Recognition of a helix and strand surface on acetolactate synthase

A glutamate with two arginines nearby is the most distinctive residue of this site on acetolactate synthase from Sphingomonadaceae. It projects from a helix whose leucines, together with neighboring strands, form a nonpolar patch. All structures and binding effects described here are inferred by computation, and none has been observed experimentally.

Target sequence: MVNARLRIDFANNEGALLRILGVVERRGFMIKSVAMNEHADGSSASLIVEVQPRSDARRLDVLVPFLQRLVEVRSINAFEPMQDQAA

Starting minibinder, 94 residues: DEEDAYDYDSPDDFRAVIERLYRYAEEQGDEEAARYGRKVLEIIRNAGEDYLREALRYLRKFLYALVRNNKISGEAAEFFRIALRFLRRFEEQQ

A model of the two together, with the target as the first chain:
């Protein structure tokens, strides 16, 4: 199984971060690392999360649309899973 | 495996997970997260039906502060994920 790294830009409303991470957990992805960077405007943030599917049946292209349904999510970008990447 | 090896669904398991994340916060020098984690543990210790909503409120603050102030990985990410599952299940029962 291959780890994936996602950058998720979102409106940093109360509860938004945990709703995003809750979807990741609920859809069967293990959270391997997570970091957040608040933008200067105080109302938006970027989340860098490294995920590992629990099984080969769990697919990133299924997870991303679920995340995009959240009203707080503005964009999602996937990065190469084989190397650490700075945001 | 489709099921977590550490499937913590009991109140005693919840306390243990929060205690481990609290120790993690202290080890990282994350005073904000430690403050919220301590409040969750204090509320659990003083258990009463009126305190459930307050415990969940501080749990949300605790988990948010952990992510805001730290890059969480390894064992801490495992306990964080388990705490997220407790939070989700408690909220579904509300």
């Amino acid at each position: 199984m291959v780890n994936a790294r996602l950058r998720i830009d979102f409106a940093n409303n109360e509860g938004a971060l945990l709703r995003i991470l809750g979807v990741v957990e609920r859809r069967g992805f293990m959270i391997k690392s997570v970091a957040m960077n608040e933008h200067a405007d105080g109302s938006s943030a970027s989340l860098i999360v490294e995920v590992q599917p629990r099984s080969d049946a769990r697919r990133l292209d299924v997870l991303v649309p679920f995340l995009q349904r959240l009203v707080e999510v503005r964009s999602i970008n996937a990065f190469e899973p084989m190397q650490d990447q700075a945001a | 495996d489709e099921e977590d090896a550490y499937d913590y669904d009991s109140p005693d398991d919840f306390r243990a997970v929060i205690e481990r994340l609290y120790r993690y916060a202290e080890e990282q020098g994350d005073e904000e997260a430690a403050r919220y984690g301590r409040k969750v543990l204090e509320i659990i210790r003083n258990a009463g039906e009126d305190y459930l909503r307050e415990a969940l409120r501080y749990l949300r603050k605790f988990l948010y502060a952990l992510v805001r102030n730290n890059k969480i990985s390894g064992e801490a990410a495992e306990f964080f994920r388990i705490a997220l599952r407790f939070l989700r299940r408690f909220e579904e029962q509300q």

The binder's fourth helix lies against target Leu17, Leu18, Val34, Met36 and Glu38. The following loop runs along the target strand, where binder Ile72 forms a backbone hydrogen bond with Val34. The fifth helix passes target Leu21 and reaches the charged group of Glu25, Arg26 and Arg54. The starting design is the current lead until a candidate displaces it.

The first candidate, R85I, replaces a fifth-helix arginine that rests against target Glu25, close to the like charge of Arg54. The mutation is predicted to be binding-neutral and is set aside. Isoleucine keeps the Glu25 contact, which suggests that this position needs no positive charge.

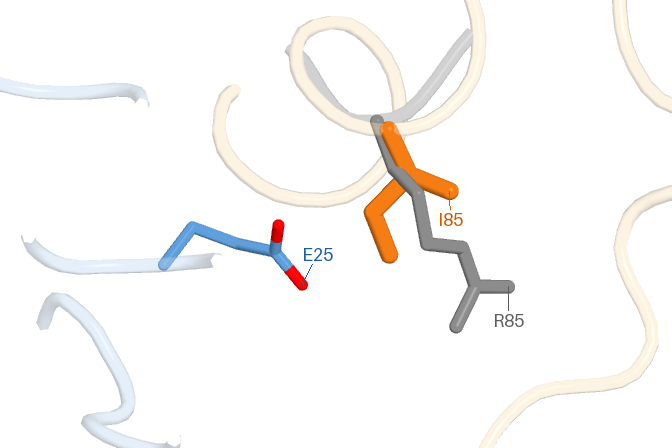
R85I beside target Glu25, with the old side chain gray, the new one orange and target residues blue. Dashes in these pictures mark polar contacts in a single prediction; the description keeps to bonds found in a majority of the models.

F80M alters a fifth-helix phenylalanine that touches target Leu21. It is expected to leave the binder holding the target just as tightly, and the lead stands. Methionine reaches Ile31 and Val34 instead, while binder Ala77 leaves Lys32. One nonpolar contact apparently substitutes for another.

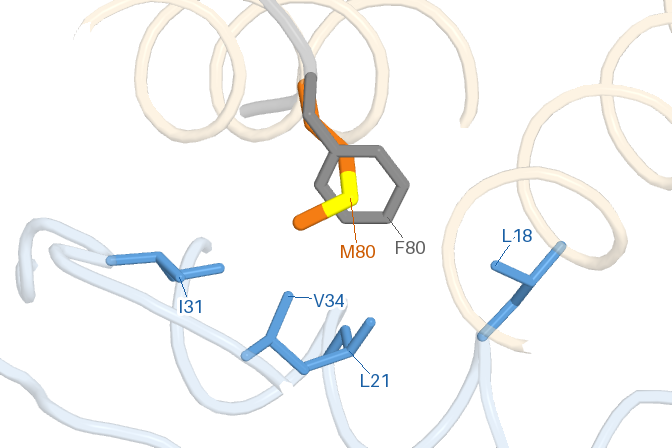
F80M with target Leu18, Leu21, Ile31 and Val34.

D1Q+L63V+Y64F+V67F changes the terminal Asp1, which grazes target Arg54, and three fourth-helix residues. Leu63 touches target Leu18, Val67 touches Leu17 and Val34, and Tyr64 covers Leu17 and Met36 while hydrogen bonding to Asn12 and Glu38. Relative to the current lead, this candidate is predicted to bind far worse. The model cannot place it reliably. Crowding at position 67 is plausible, but no single mutation can be blamed.

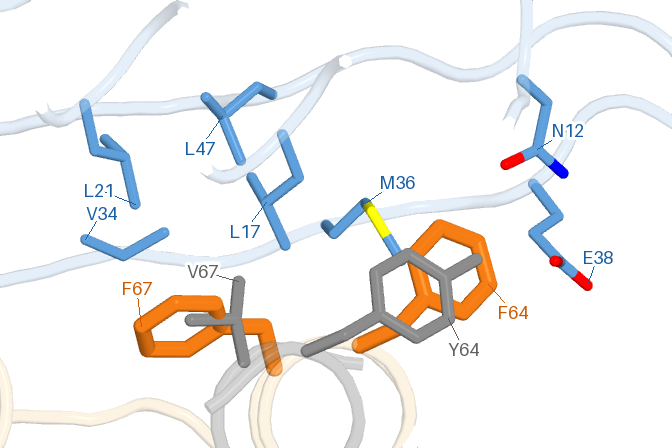
Y64F and V67F near target Leu17, Val34 and Met36.

Another change is made to the fifth helix: A77E, at an alanine lying against target Lys32. The predicted outcome for binding is a decline. Glutamate touches Ile31 and Lys32 without forming a salt bridge, and binder Arg85 and Arg88 lose their respective contact and salt bridge with Glu25. The larger, charged side chain may displace the helix.

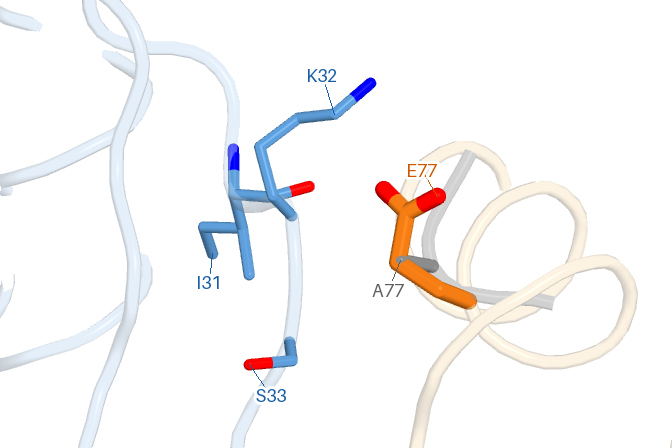
A77E with target Ile31, Lys32 and Ser33.

E2Q+V67W+A77V+R88H revisits Val67 and Ala77. It also replaces Glu2, at the fringe of target Arg54, and Arg88, which pairs with Glu25 and lies against Arg26. Predicted affinity after these mutations is greatly reduced, and no dependable bound arrangement emerges. Tryptophan may be too large for the valine's niche, although the other mutations could contribute.

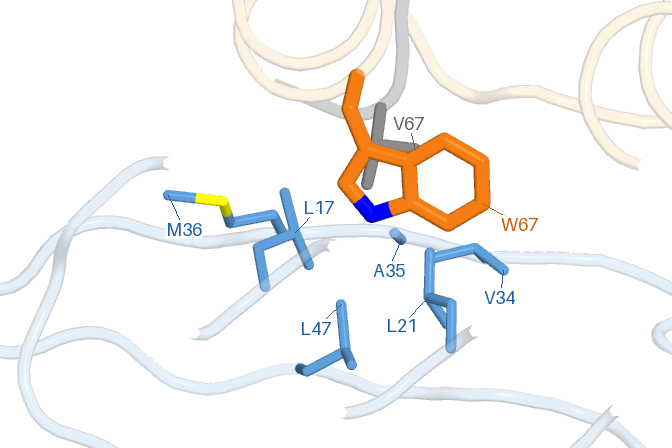
V67W among target Leu17, Leu21, Val34 and Met36.

D4E lengthens a first-helix aspartate that forms a salt bridge with target Arg54 and sits near the like charge of Glu25. This variant's predicted binding parallels that of the current lead, which stays. Glutamate retains the bridge and lies more fully against Arg54, so either acid seems to serve.

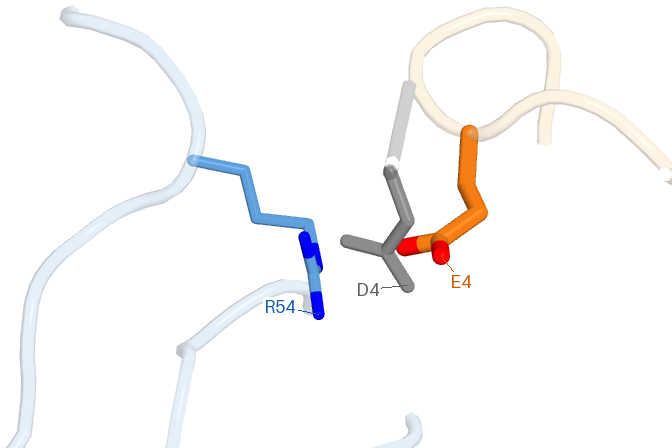
D4E beside target Arg54, with the old binder superimposed on the new pose.

F80L returns to the phenylalanine on target Leu21. It is a predicted gain for binding and becomes the current lead. Leucine only brushes Val34, while binder Ala77 shifts from Lys32 to Ile31. The contacts do not readily explain the gain. Perhaps a compact, branched side chain seats the helix better than phenylalanine or the longer methionine.

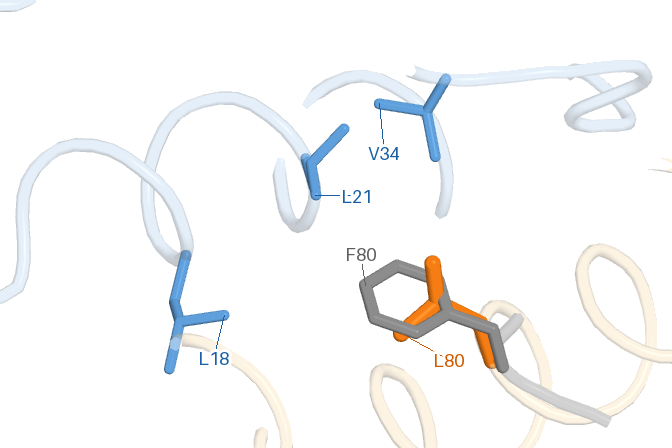
F80L with target Leu18, Leu21 and Val34.

R68K+I72Y+R85H+R88G alters Arg68, salt-bridged to target Glu38, the loop's Ile72 on Val34, and the two arginines at Glu25. As modelled, it leaves the binder holding the target less tightly. Tyr72 preserves both the backbone bond and the Val34 contact. However, Lys68 touches Glu38 without bridging, His85 scarcely reaches Glu25, and Gly88 makes no lasting contact. Binder Arg81 now pairs with Glu25, but this may not compensate for two lost bridges and a helix-weakening glycine.

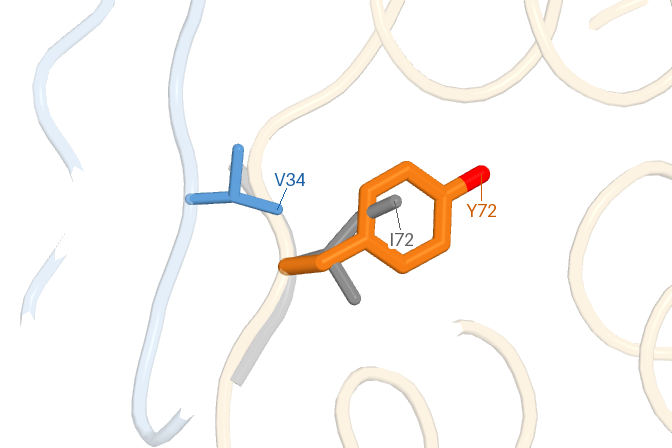
I72Y beside target Val34.

Y64D+K71S+L84F+E92D replaces Tyr64, which in this lead covers target Leu17 and Met36 and hydrogen bonds to Asn12. It also changes Lys71 on target Ala35, Leu84 on Leu21, and the noncontacting Glu92. Against the current lead, it is expected to bind far worse. Asp64 touches Leu18 instead, Ser71 largely withdraws, and Phe84 spreads across Leu18, Leu21 and Glu25. Exchanging a ring for a charge on the nonpolar patch is a likely cost, though not one isolated here.

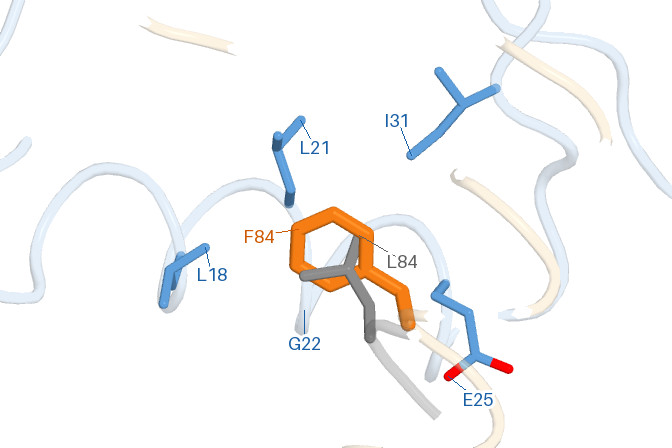
L84F with target Leu18, Leu21 and Glu25.

A change is next made to the binder's third helix: E31P, at a residue with no persistent target contact. The computed outcome for binding is no change, and the mutation is dropped. Proline also stays clear of the target, so distance from the interface probably explains the tolerance.

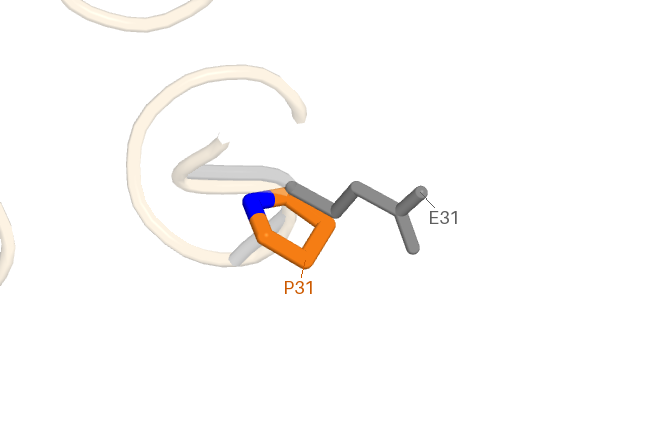
E31P, with no target residue close enough to be drawn.

R68L+N70V+I72A+R85I changes Arg68 at target Glu38, Asn70 at the margin of Val34 and Ala35, Ile72 on Val34, and Arg85 on Glu25. Modelled affinity afterward is sharply reduced. Leu68 touches Met36 and Glu38 but cannot form a salt bridge, and Val70 remains marginal. Ala72 keeps the backbone bond but loses the side-chain contact. Since R85I alone appears neutral in the starting design, suspicion falls mainly on the other mutations.

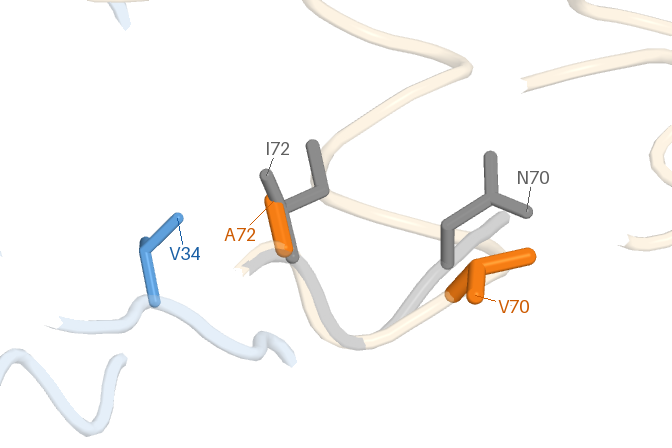
I72A and N70V beside target Val34.

Y64L+V67S+R81Y+R85M replaces Tyr64 and Val67 over the nonpolar patch, along with Arg81 and Arg85, both now against target Glu25. This variant is expected to underperform the current lead in binding. Tyr81 touches Glu25, Phe29 and Met30 and hydrogen bonds to Arg54, while Met85 stays on Glu25. Yet Leu64 and Ser67 retain only Leu17, and binder Leu63 leaves Leu18. Losses along the fourth helix seem to outweigh the additions elsewhere.

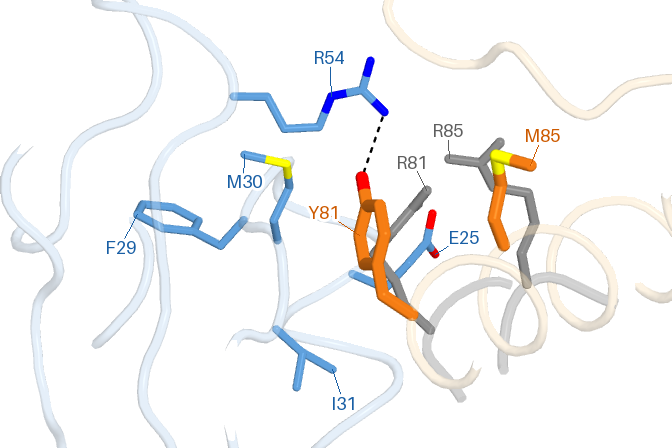
R81Y and R85M with target Glu25, Phe29, Met30 and Arg54.

Y64N changes only the tyrosine that covers target Leu17 and Met36 and bonds to Asn12. It is a predicted loss for binding. Asparagine merely skims Leu17 and Leu18, and is probably too short and polar to cover this surface.

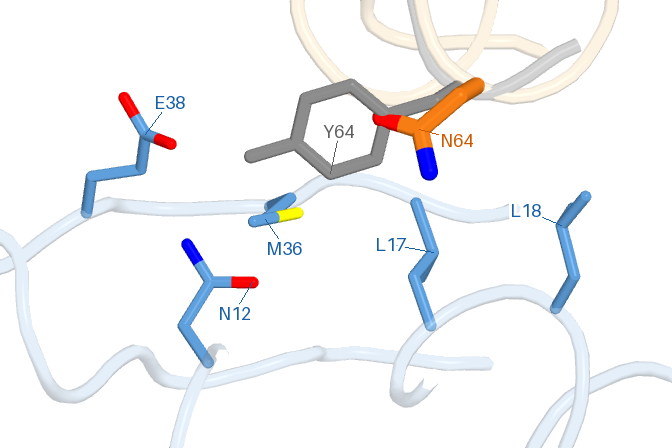
Y64N with target Asn12, Leu17, Leu18 and Met36.

Y64F removes just the hydroxyl that bonds to target Asn12. It is expected to leave binding just as tight, and the lead is unchanged. Phenylalanine stays on Leu17, though the hydrogen bond and the Met36 contact lapse. Taken with Y64N, this suggests that the ring matters more than the hydroxyl.

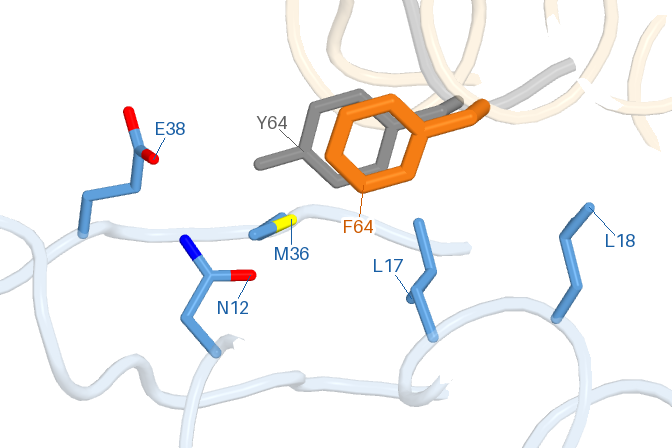
Y64F with target Asn12, Leu17 and Met36.

E49R+A55G+Y64F+E91R combines that substitution with three at residues lacking steady target contacts, two in the fourth helix and one in the fifth. Relative to the current lead, it is predicted to bind better, and all four mutations are carried forward. Phe64 touches both Leu17 and Met36, and binder Asp4 regains its salt bridge with Arg54. The other three remain away from the target. Because Y64F alone appears neutral, they may act indirectly through charge or helix positioning, but their roles cannot be separated.

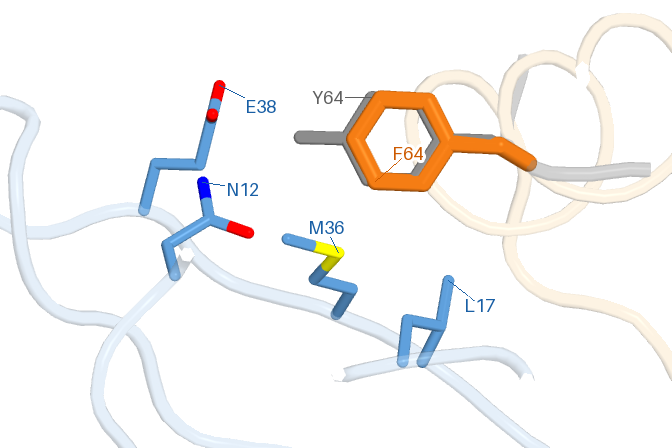
Y64F in the combined candidate, with target Asn12, Leu17, Met36 and Glu38.

A charge reversal is made in the fourth helix: R60E, at an arginine resting on target Leu18. The predicted outcome for binding is no change, so arginine stays. Glutamate keeps the contact, which presumably depends on the side chain's carbon stem.

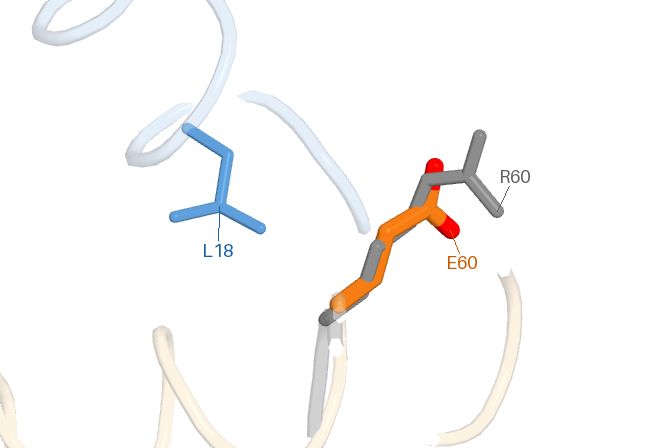
R60E beside target Leu18.

The best design overall carries E49R+A55G+Y64F+F80L+E91R. It is predicted to bind better than the starting design, with a confidently modelled interface.

Final sequence: DEEDAYDYDSPDDFRAVIERLYRYAEEQGDEEAARYGRKVLEIIRNAGRDYLREGLRYLRKFLFALVRNNKISGEAAEFLRIALRFLRRFREQQ

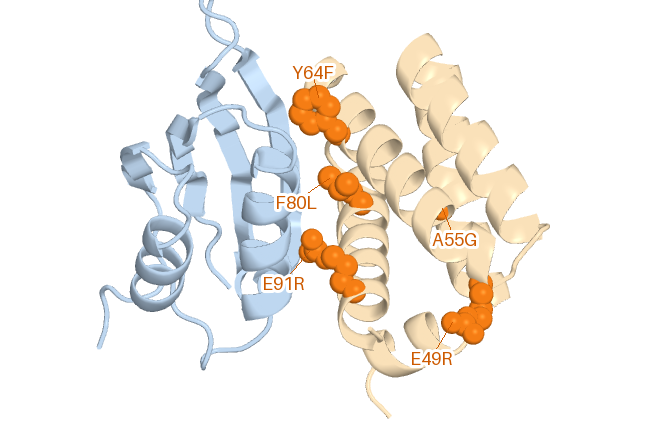
The final complex, with the target pale blue, the binder pale orange and side chains that differ from the start as orange spheres.

The predictions favor a binder that covers target Leu17, Leu18, Leu21, Val34 and Met36 with well-fitted nonpolar side chains. Binder position 64 suits an aromatic ring, with the hydroxyl optional, and position 80 suits leucine better than phenylalanine or methionine. The favored designs retain Leu63, Val67 and Leu84, together with Ile72 and its backbone bond to the target strand, although these are varied only in combinations.

Around this core, they keep an acid at position 4 for target Arg54, Arg68 for Glu38, and Arg88 for Glu25. Charge appears less important at positions 60 and 85. The predictions argue against a short polar residue at 64 and glutamate in place of the small Ala77. More tentatively, they also disfavor bulky aromatics at 67 and the removal of the arginine salt bridges.